Student: How does a binder grip a surface made mostly of strands, where hydrophobic side chains lie among acids and amides that water already satisfies? Here a nanobody faces that problem on a C-type lysozyme inhibitor domain-containing protein from Paracoccus.

Target: MKLHILPAALFPVLLLTACQAPPTSPRPTGQLPFMGSWDCGATTMTFTPDSYQPSVDAQPMTIRSFSTQNRVTTMTLDDGAVIEVQSQNDNQINWMSQSTGDSFVCTRIAG

Starting nanobody: QLQLVESGGGLVQAGGSLRLSCTASGSADIMGWFRQGPGKEREFVAVIFTGNGFTYYVDSVKGRFTISRDNAKNTLYLQMNSLKSEDTAVYYCAAKTRESTSRRYWGKGTRVTVSS

In silico complex, binder last:
């Protein structure tokens, strides 16, 4: 009985780790200039490091990610909505929704 | 009541330019442009915050469209360059006042048609 030895063919099998992980930004741990409560006219909005409350009667929504570029902070909410905030100074922000174009000029509520 | 009157729409070849104007009967905190293409929902195009002049644009028009305002004339402009067929729409001027931040005022619209 004759033993046959076959050469091992090394195929580089792998490959492709498709890089399809969605980008996830770390939750911000520093102070963002728009944290706190804001009078937007018809509504009062509140930001914390991990949540956004669009009105005093609404449930807070989780902020899934942040991205800041040129003083504009873009936030993706847990329902998939995207909002953008620009701080003008300590007491004033511009707020807008990327999907609807809705926008407000808001004044900080002291306290 | 705030009134908004648009003008400047028309027929233009792809790659061309148009300038839209919107005259407001009074002051507004936020002014902007929306558009509605054939068979589509009305969509945001650009906004200007009148207090500090900050502007924001939908991604599809960035680098091609410029929103601006003449405060003395209460007139909003949209300079549209490098026009594409997908820019064909009725363009609406919109505004919010300090007293009615939940209410948006609308013009009657001006039609822009971009032909190839």
């Amino acid at each position: 009985m004759k033993l046959h030895i076959l050469p091992a063919a090394l195929f580089p099998v792998l490959l492709l780790t498709a890089c399809q992980a969605p980008p996830t930004s770390p939750r911000p741990t520093g102070q963002l200039p728009f944290m706190g409560s804001w009078d937007c006219g018809a509504t009062t909005m509140t930001f914390t490091p991990d949540s956004y409350q669009p009105s005093v009667d609404a449930q807070p929504m989780t902020i899934r990610s942040f991205s800041t570029q040129n003083r504009v902070t873009t936030m993706t909410l847990d329902d998939g909505a995207v909002i953008e905030v620009q701080s003008q100074n300590d007491n004033q922000i511009n707020w807008m929704s990327q999907s609807t174009g809705d926008s407000f000029v808001c004044t900080r509520i002291a306290g | 009541q705030l009134q908004l009157v648009e003008s400047g729409g028309g027929l233009v070849q792809a790659g061309g330019s148009l300038r839209l104007s919107c005259t407001a009967s009074g002051s507004a905190d936020i002014m902007g442009w929306f558009r509605q293409g054939p068979g589509k929902e009305r969509e945001f195009v650009a906004v200007i915050f009148t207090g500090n002049g900050f502007t924001y644009y939908v991604d599809s028009v960035k680098g091609r469209f410029t929103i601006s305002r003449d405060n003395a004339k209460n007139t909003l402009y949209l300079q549209m360059n490098s026009l594409k067929s997908e820019d064909t729409a009725v363009y609406y001027c919109a505004a919010k006042t300090r007293e009615s931040t939940s209410r948006r005022y609308w013009g009657k619209g001006t039609r822009v048609t971009v032909s190839s």

Tutor: The structures and binding effects are all predictions, so they may be mistaken. Numbering is sequential, not by antibody convention. Each trial mutates the template, meaning the best nanobody so far, and is compared with it.

Student: Binder F54 rests against target V72 and Q86. How does F54N look for binding?

Tutor: Poor; predicted binding deteriorates. No reliable pose emerges, but a small amide probably cannot replace the ring's packing surface.

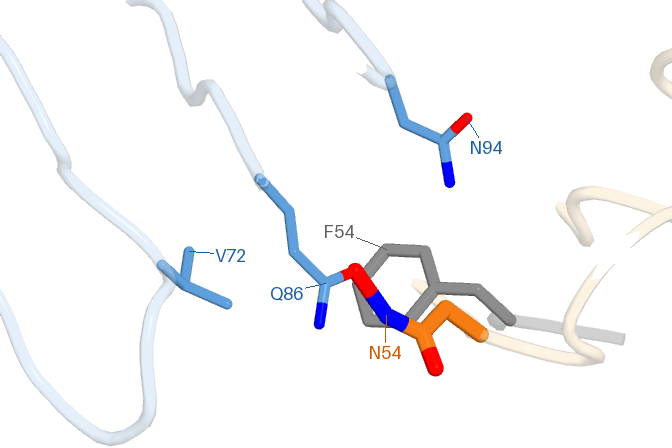
F54N near target V72, Q86 and N94, with the old side chain gray, the new one orange and target residues blue. Dashes in these pictures mark polar contacts in a single prediction; the text counts only contacts that most of the models share.

Student: Binder F49 lies on target N94, S103 and V105, F54 on V72 and Q86, and binder R104 pairs with target D102. F49R+F54Y+R104G: keep or toss?

Tutor: Toss; modelled binding worsens. The pose is uncertain, and the cost cannot be assigned to one mutation.

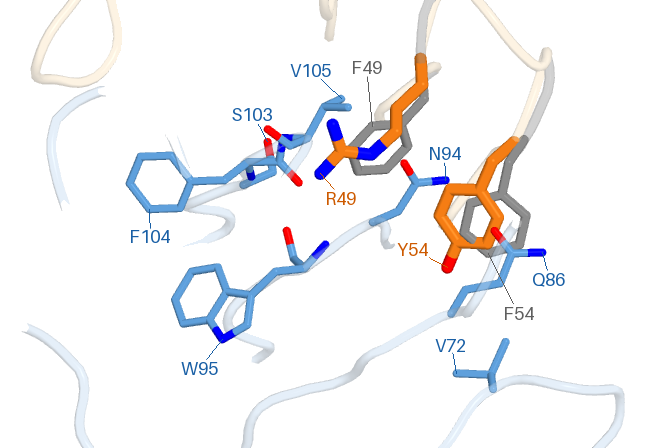
F54Y and F49R, laid onto the template's pose, near target V72, Q86, N94 and V105.

Student: Binder I30 sits against target S103, F104 and V105. Could I30F weaken the interaction?

Tutor: Yes, it is predicted to. With no dependable pose, I can only suggest that the ring fits this strand poorly.

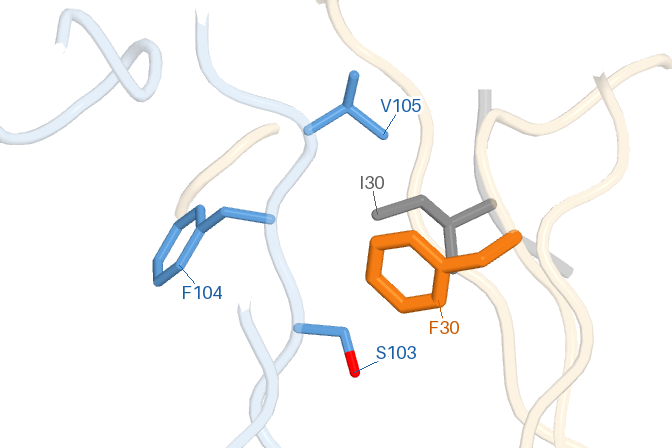
I30F beside target S103, F104 and V105.

Student: Binder N52 touches and hydrogen-bonds to target Q88. Does N52D gain or lose affinity?

Tutor: It loses predicted affinity. Its placement is unclear, but aspartate adds charge and lacks the amide's hydrogen-bond donor, and either could hurt.

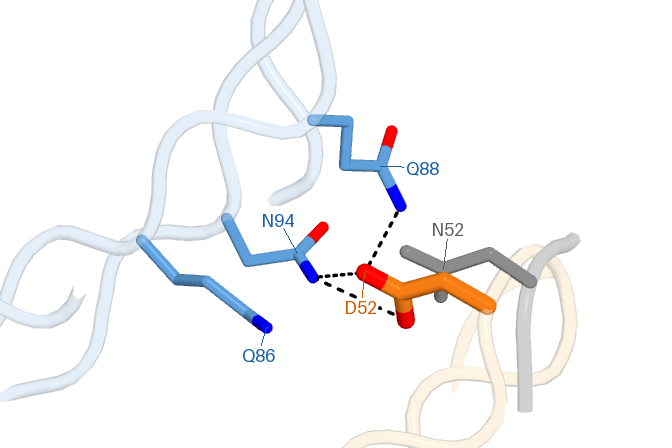
N52D near target Q86, Q88 and N94.

Student: Binder V47 grazes target M96 and S103, while F49 and F54 cover the patches around target V105 and V72. How does V47L+F49M+F54L look?

Tutor: Poor; computed binding deteriorates, with no trustworthy pose. Hydrophobicity alone seems insufficient, though the three effects are inseparable.

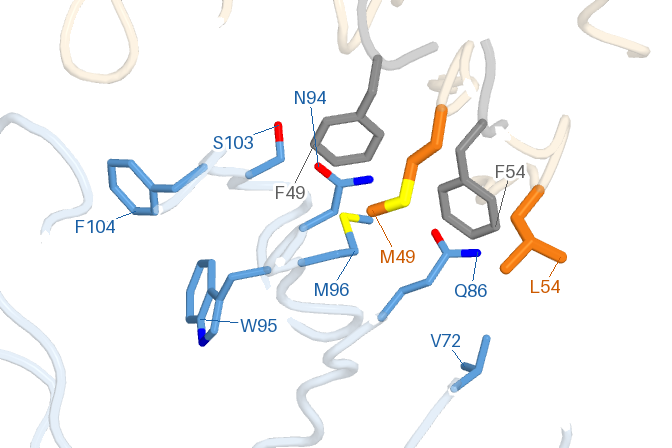
F49M and F54L near target V72, Q86, N94 and S103.

Student: Back to binder I30, on target S103 through V105. I30N: keep or toss?

Tutor: Toss; binding is expected to worsen. The geometry is unresolved, but an amide may be too polar for those hydrophobic neighbours.

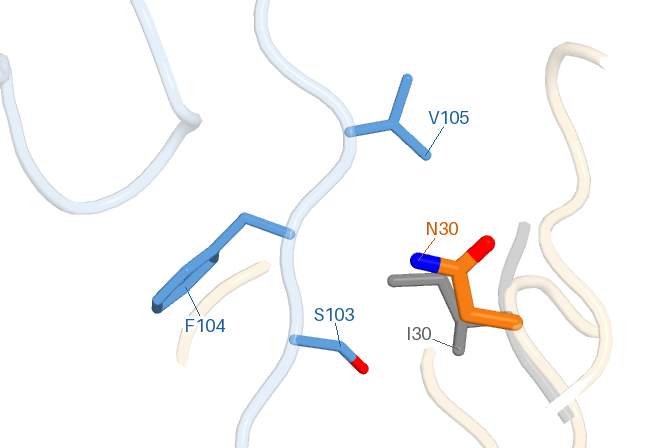
I30N, laid onto the template's pose, beside target S103, F104 and V105.

Student: Binder Y56 hydrogen-bonds to target E84 and Q98 and leans on E84 and M96. Could Y56R weaken the interaction?

Tutor: Unlikely; it is predicted to strengthen it, so Y56R enters the template. Arginine keeps the packing and forms a salt bridge with target E84. That charge pairing plausibly outweighs the lost hydrogen bonds, including one from binder T101 to target C40.

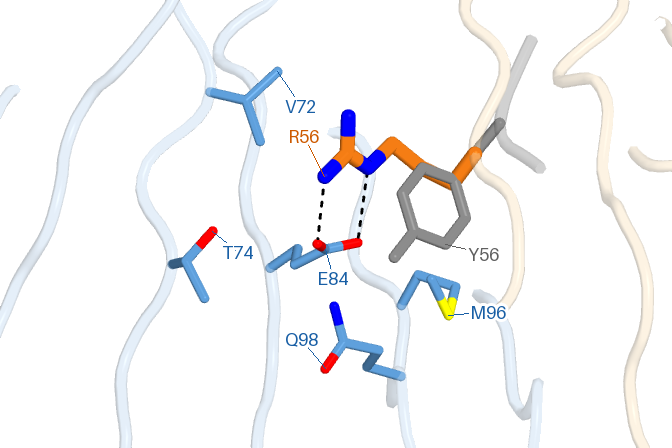
Y56R among target E84, M96 and Q98.

Student: Binder R103 has no stable partner on the target. Explain whether R103Y gains or loses affinity.

Tutor: It gains a great deal in the prediction and is carried forward. Tyrosine hydrogen-bonds to the backbone of target G101. Binder R98 gains a salt bridge and backbone hydrogen bond with target D39, and binder N52 bonds to target Q88. Binder R104 loses its bridge to target D102, and R56 its packing against target E84. The benefit may therefore reflect a wider resettling of the interface.

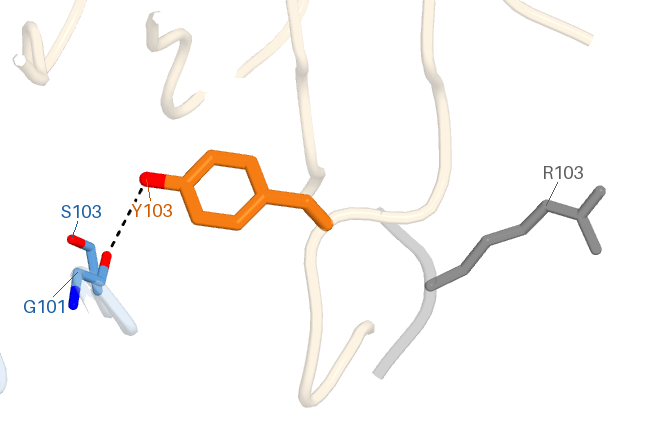
R103Y near target G101 and S103, with the old binder laid onto the new pose.

Student: Binder F49 still covers target N94, S103 and V105. How does F49T look?

Tutor: Very poor; predicted binding deteriorates sharply. Threonine reaches only V105, and binder N52 loses a hydrogen bond to target Q86. Removing the ring probably leaves this patch underfilled.

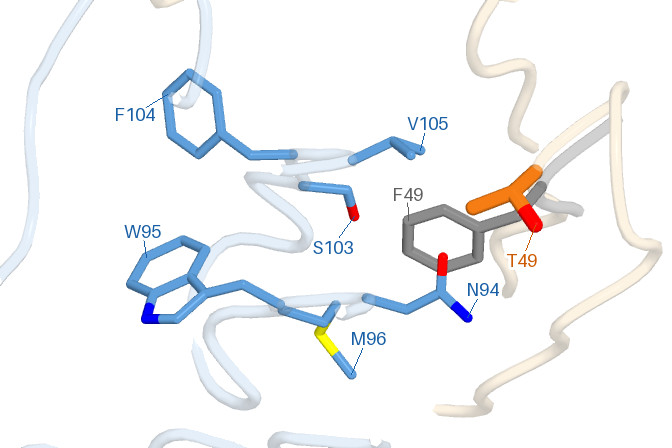
F49T facing target N94, S103 and V105.

Student: Binder R98 forms a salt bridge with target D39, bonds to the backbones of D39, A42 and V105, and lies against V105. R98E: keep or toss?

Tutor: Toss; modelled binding worsens greatly, and no convincing pose remains. Glutamate would presumably repel D39 and cannot donate arginine's side-chain hydrogen bonds.

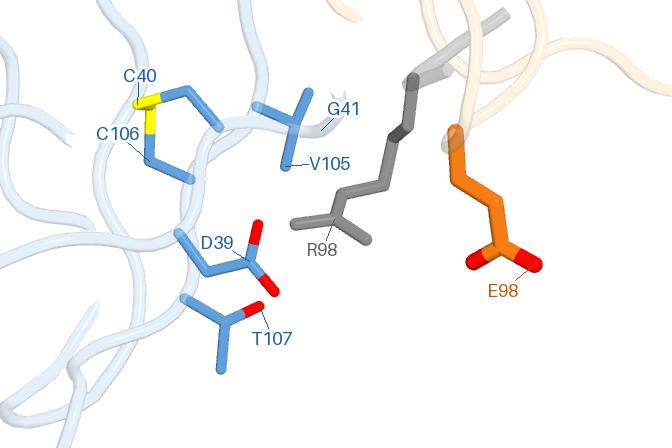
R98E near target D39, G41 and V105.

Student: Could I30L, a mere change of isomer against target S103, F104 and V105, weaken the interaction?

Tutor: Yes, the predicted weakening is large. Leucine retains only S103, suggesting that the position of the branch matters.

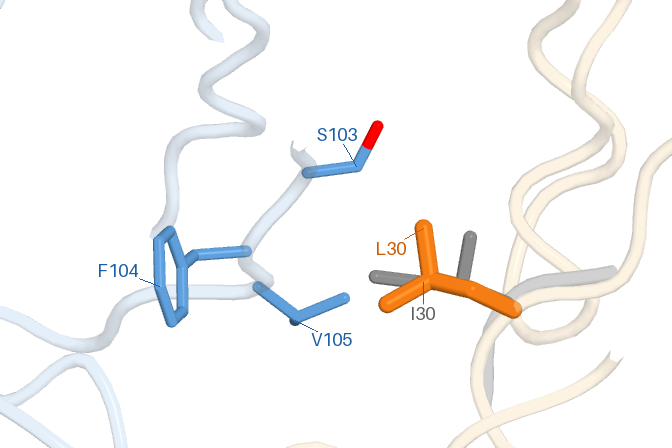
I30L beside target S103, F104 and V105.

Student: Binder F49 meets target N94, S103 and V105, F54 meets V72 and Q86, and binder S100 skims target A42 and F104. Does F49A+F54W+S100D gain or lose affinity?

Tutor: It gains predicted affinity, and all three join the template. W54 hydrogen-bonds to target Q86 and covers N94, M96 and S103, while A49 and D100 make only glancing contact. Binder N52 trades target Q86 for Q92, R56 reaches target V72, S102 bonds to target D102, and I30 leaves target F104 and V105. Tryptophan may be taking over space that alanine frees, but no mutation can be credited alone.

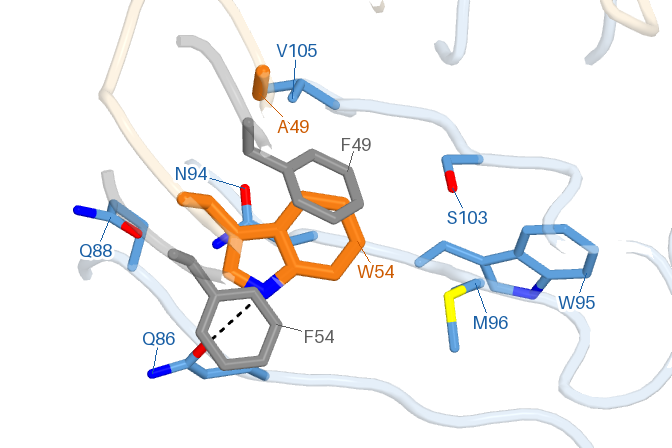
F54W and F49A near target Q86, N94, M96, S103 and V105.

Student: Binder T101 now only brushes target A42, D102 and F104. How does T101I look?

Tutor: Unremarkable, with predicted binding about unchanged, so the template stays. Isoleucine settles against A42, apparently to little net benefit.

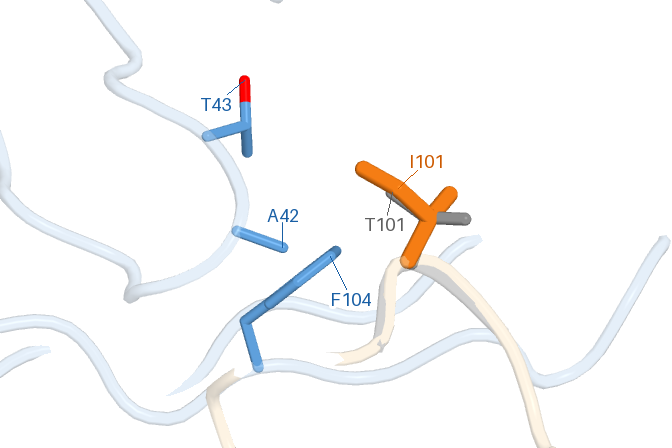
T101I near target A42, T43 and F104.

Student: Binder I30 touches target S103, W54 spans target Q86, N94, M96 and S103, and T101 has those light contacts. I30Q+W54Q+T101I: keep or toss?

Tutor: Toss; computed binding is far worse. Q30 hydrogen-bonds to target S103, Q54 to target Q86 and Q88, and I101 meets target A42. However, position 54 loses its packing against M96 and S103, and binder Y103 switches from target G101 to S103. The added hydrogen bonds probably cannot repay the lost aromatic packing, though the cause is not isolated.

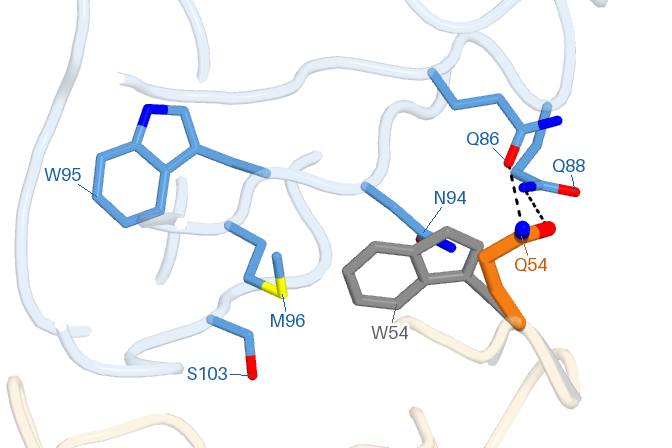
W54Q near target Q86, Q88, N94 and M96.

Student: Binder I30 rests on target S103, R98 holds target D39, G41, A42 and V105, and S102 bonds to target D102. Could I30M+R98D+S102N weaken the interaction?

Tutor: Yes, that is the prediction. M30 and N102 preserve their contacts, but D98 keeps only the backbone bond to target A42, and binder Y103 again leaves target G101. Charge reversal is a plausible cause, given R98E.

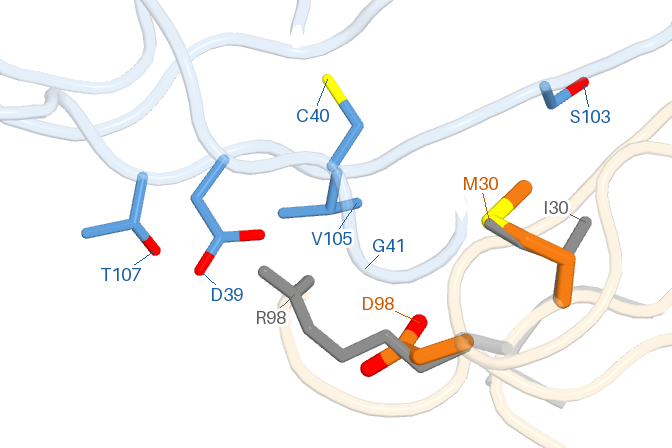
R98D and I30M near target D39, S103 and V105.

Student: Binder Y103 lies against target G101 and bonds to its backbone. Explain whether Y103H gains or loses affinity.

Tutor: It loses modelled affinity. Histidine finds no lasting contact, and binder R98 lets go of target D39 and A42. Gains elsewhere, including a salt bridge from binder K96 to target D102, apparently fall short. Tyrosine may help position the whole loop.

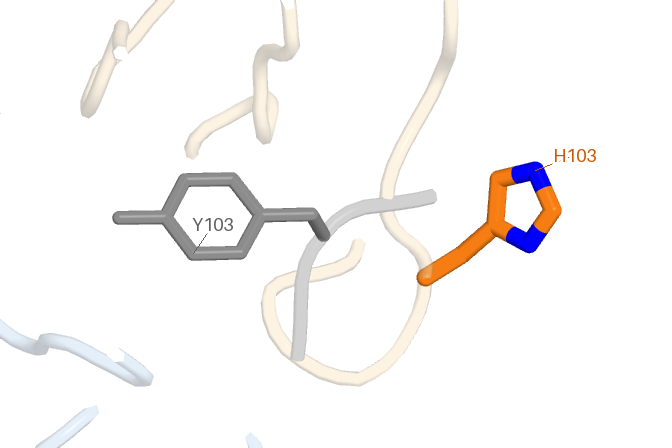
Y103H, with the old binder laid onto the new pose and no target residue close enough to draw.

Student: Which design comes out best overall?

Tutor: The one carrying F49A+F54W+Y56R+S100D+R103Y. It is predicted to bind far better than the start, with a confidently modelled interface.

Its sequence: QLQLVESGGGLVQAGGSLRLSCTASGSADIMGWFRQGPGKEREFVAVIATGNGWTRYVDSVKGRFTISRDNAKNTLYLQMNSLKSEDTAVYYCAAKTREDTSYRYWGKGTRVTVSS

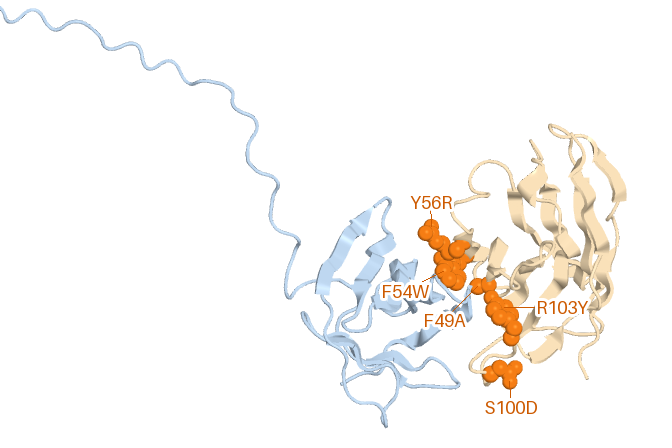
The final complex, with the target pale blue, the binder pale orange and side chains that differ from the start as orange spheres.

Student: So what does this target want from a binder?

Tutor: The predictions favor arginines facing its acids, with binder R56 at target E84 and binder R98 at target D39. They also favor aromatics that both pack and hydrogen-bond: binder Y103 at target G101, and W54, accompanied by a small A49, across target Q86, N94, M96 and S103. In support, binder F44 covers target M96 and G101, N52 offers an amide to target Q92 and N94, and isoleucine remains the preferred residue at binder position 30.

They argue against acids at binder positions 52 and 98, histidine at 103, small polar residues at 54, and shrinking 49 without another side chain to cover its patch.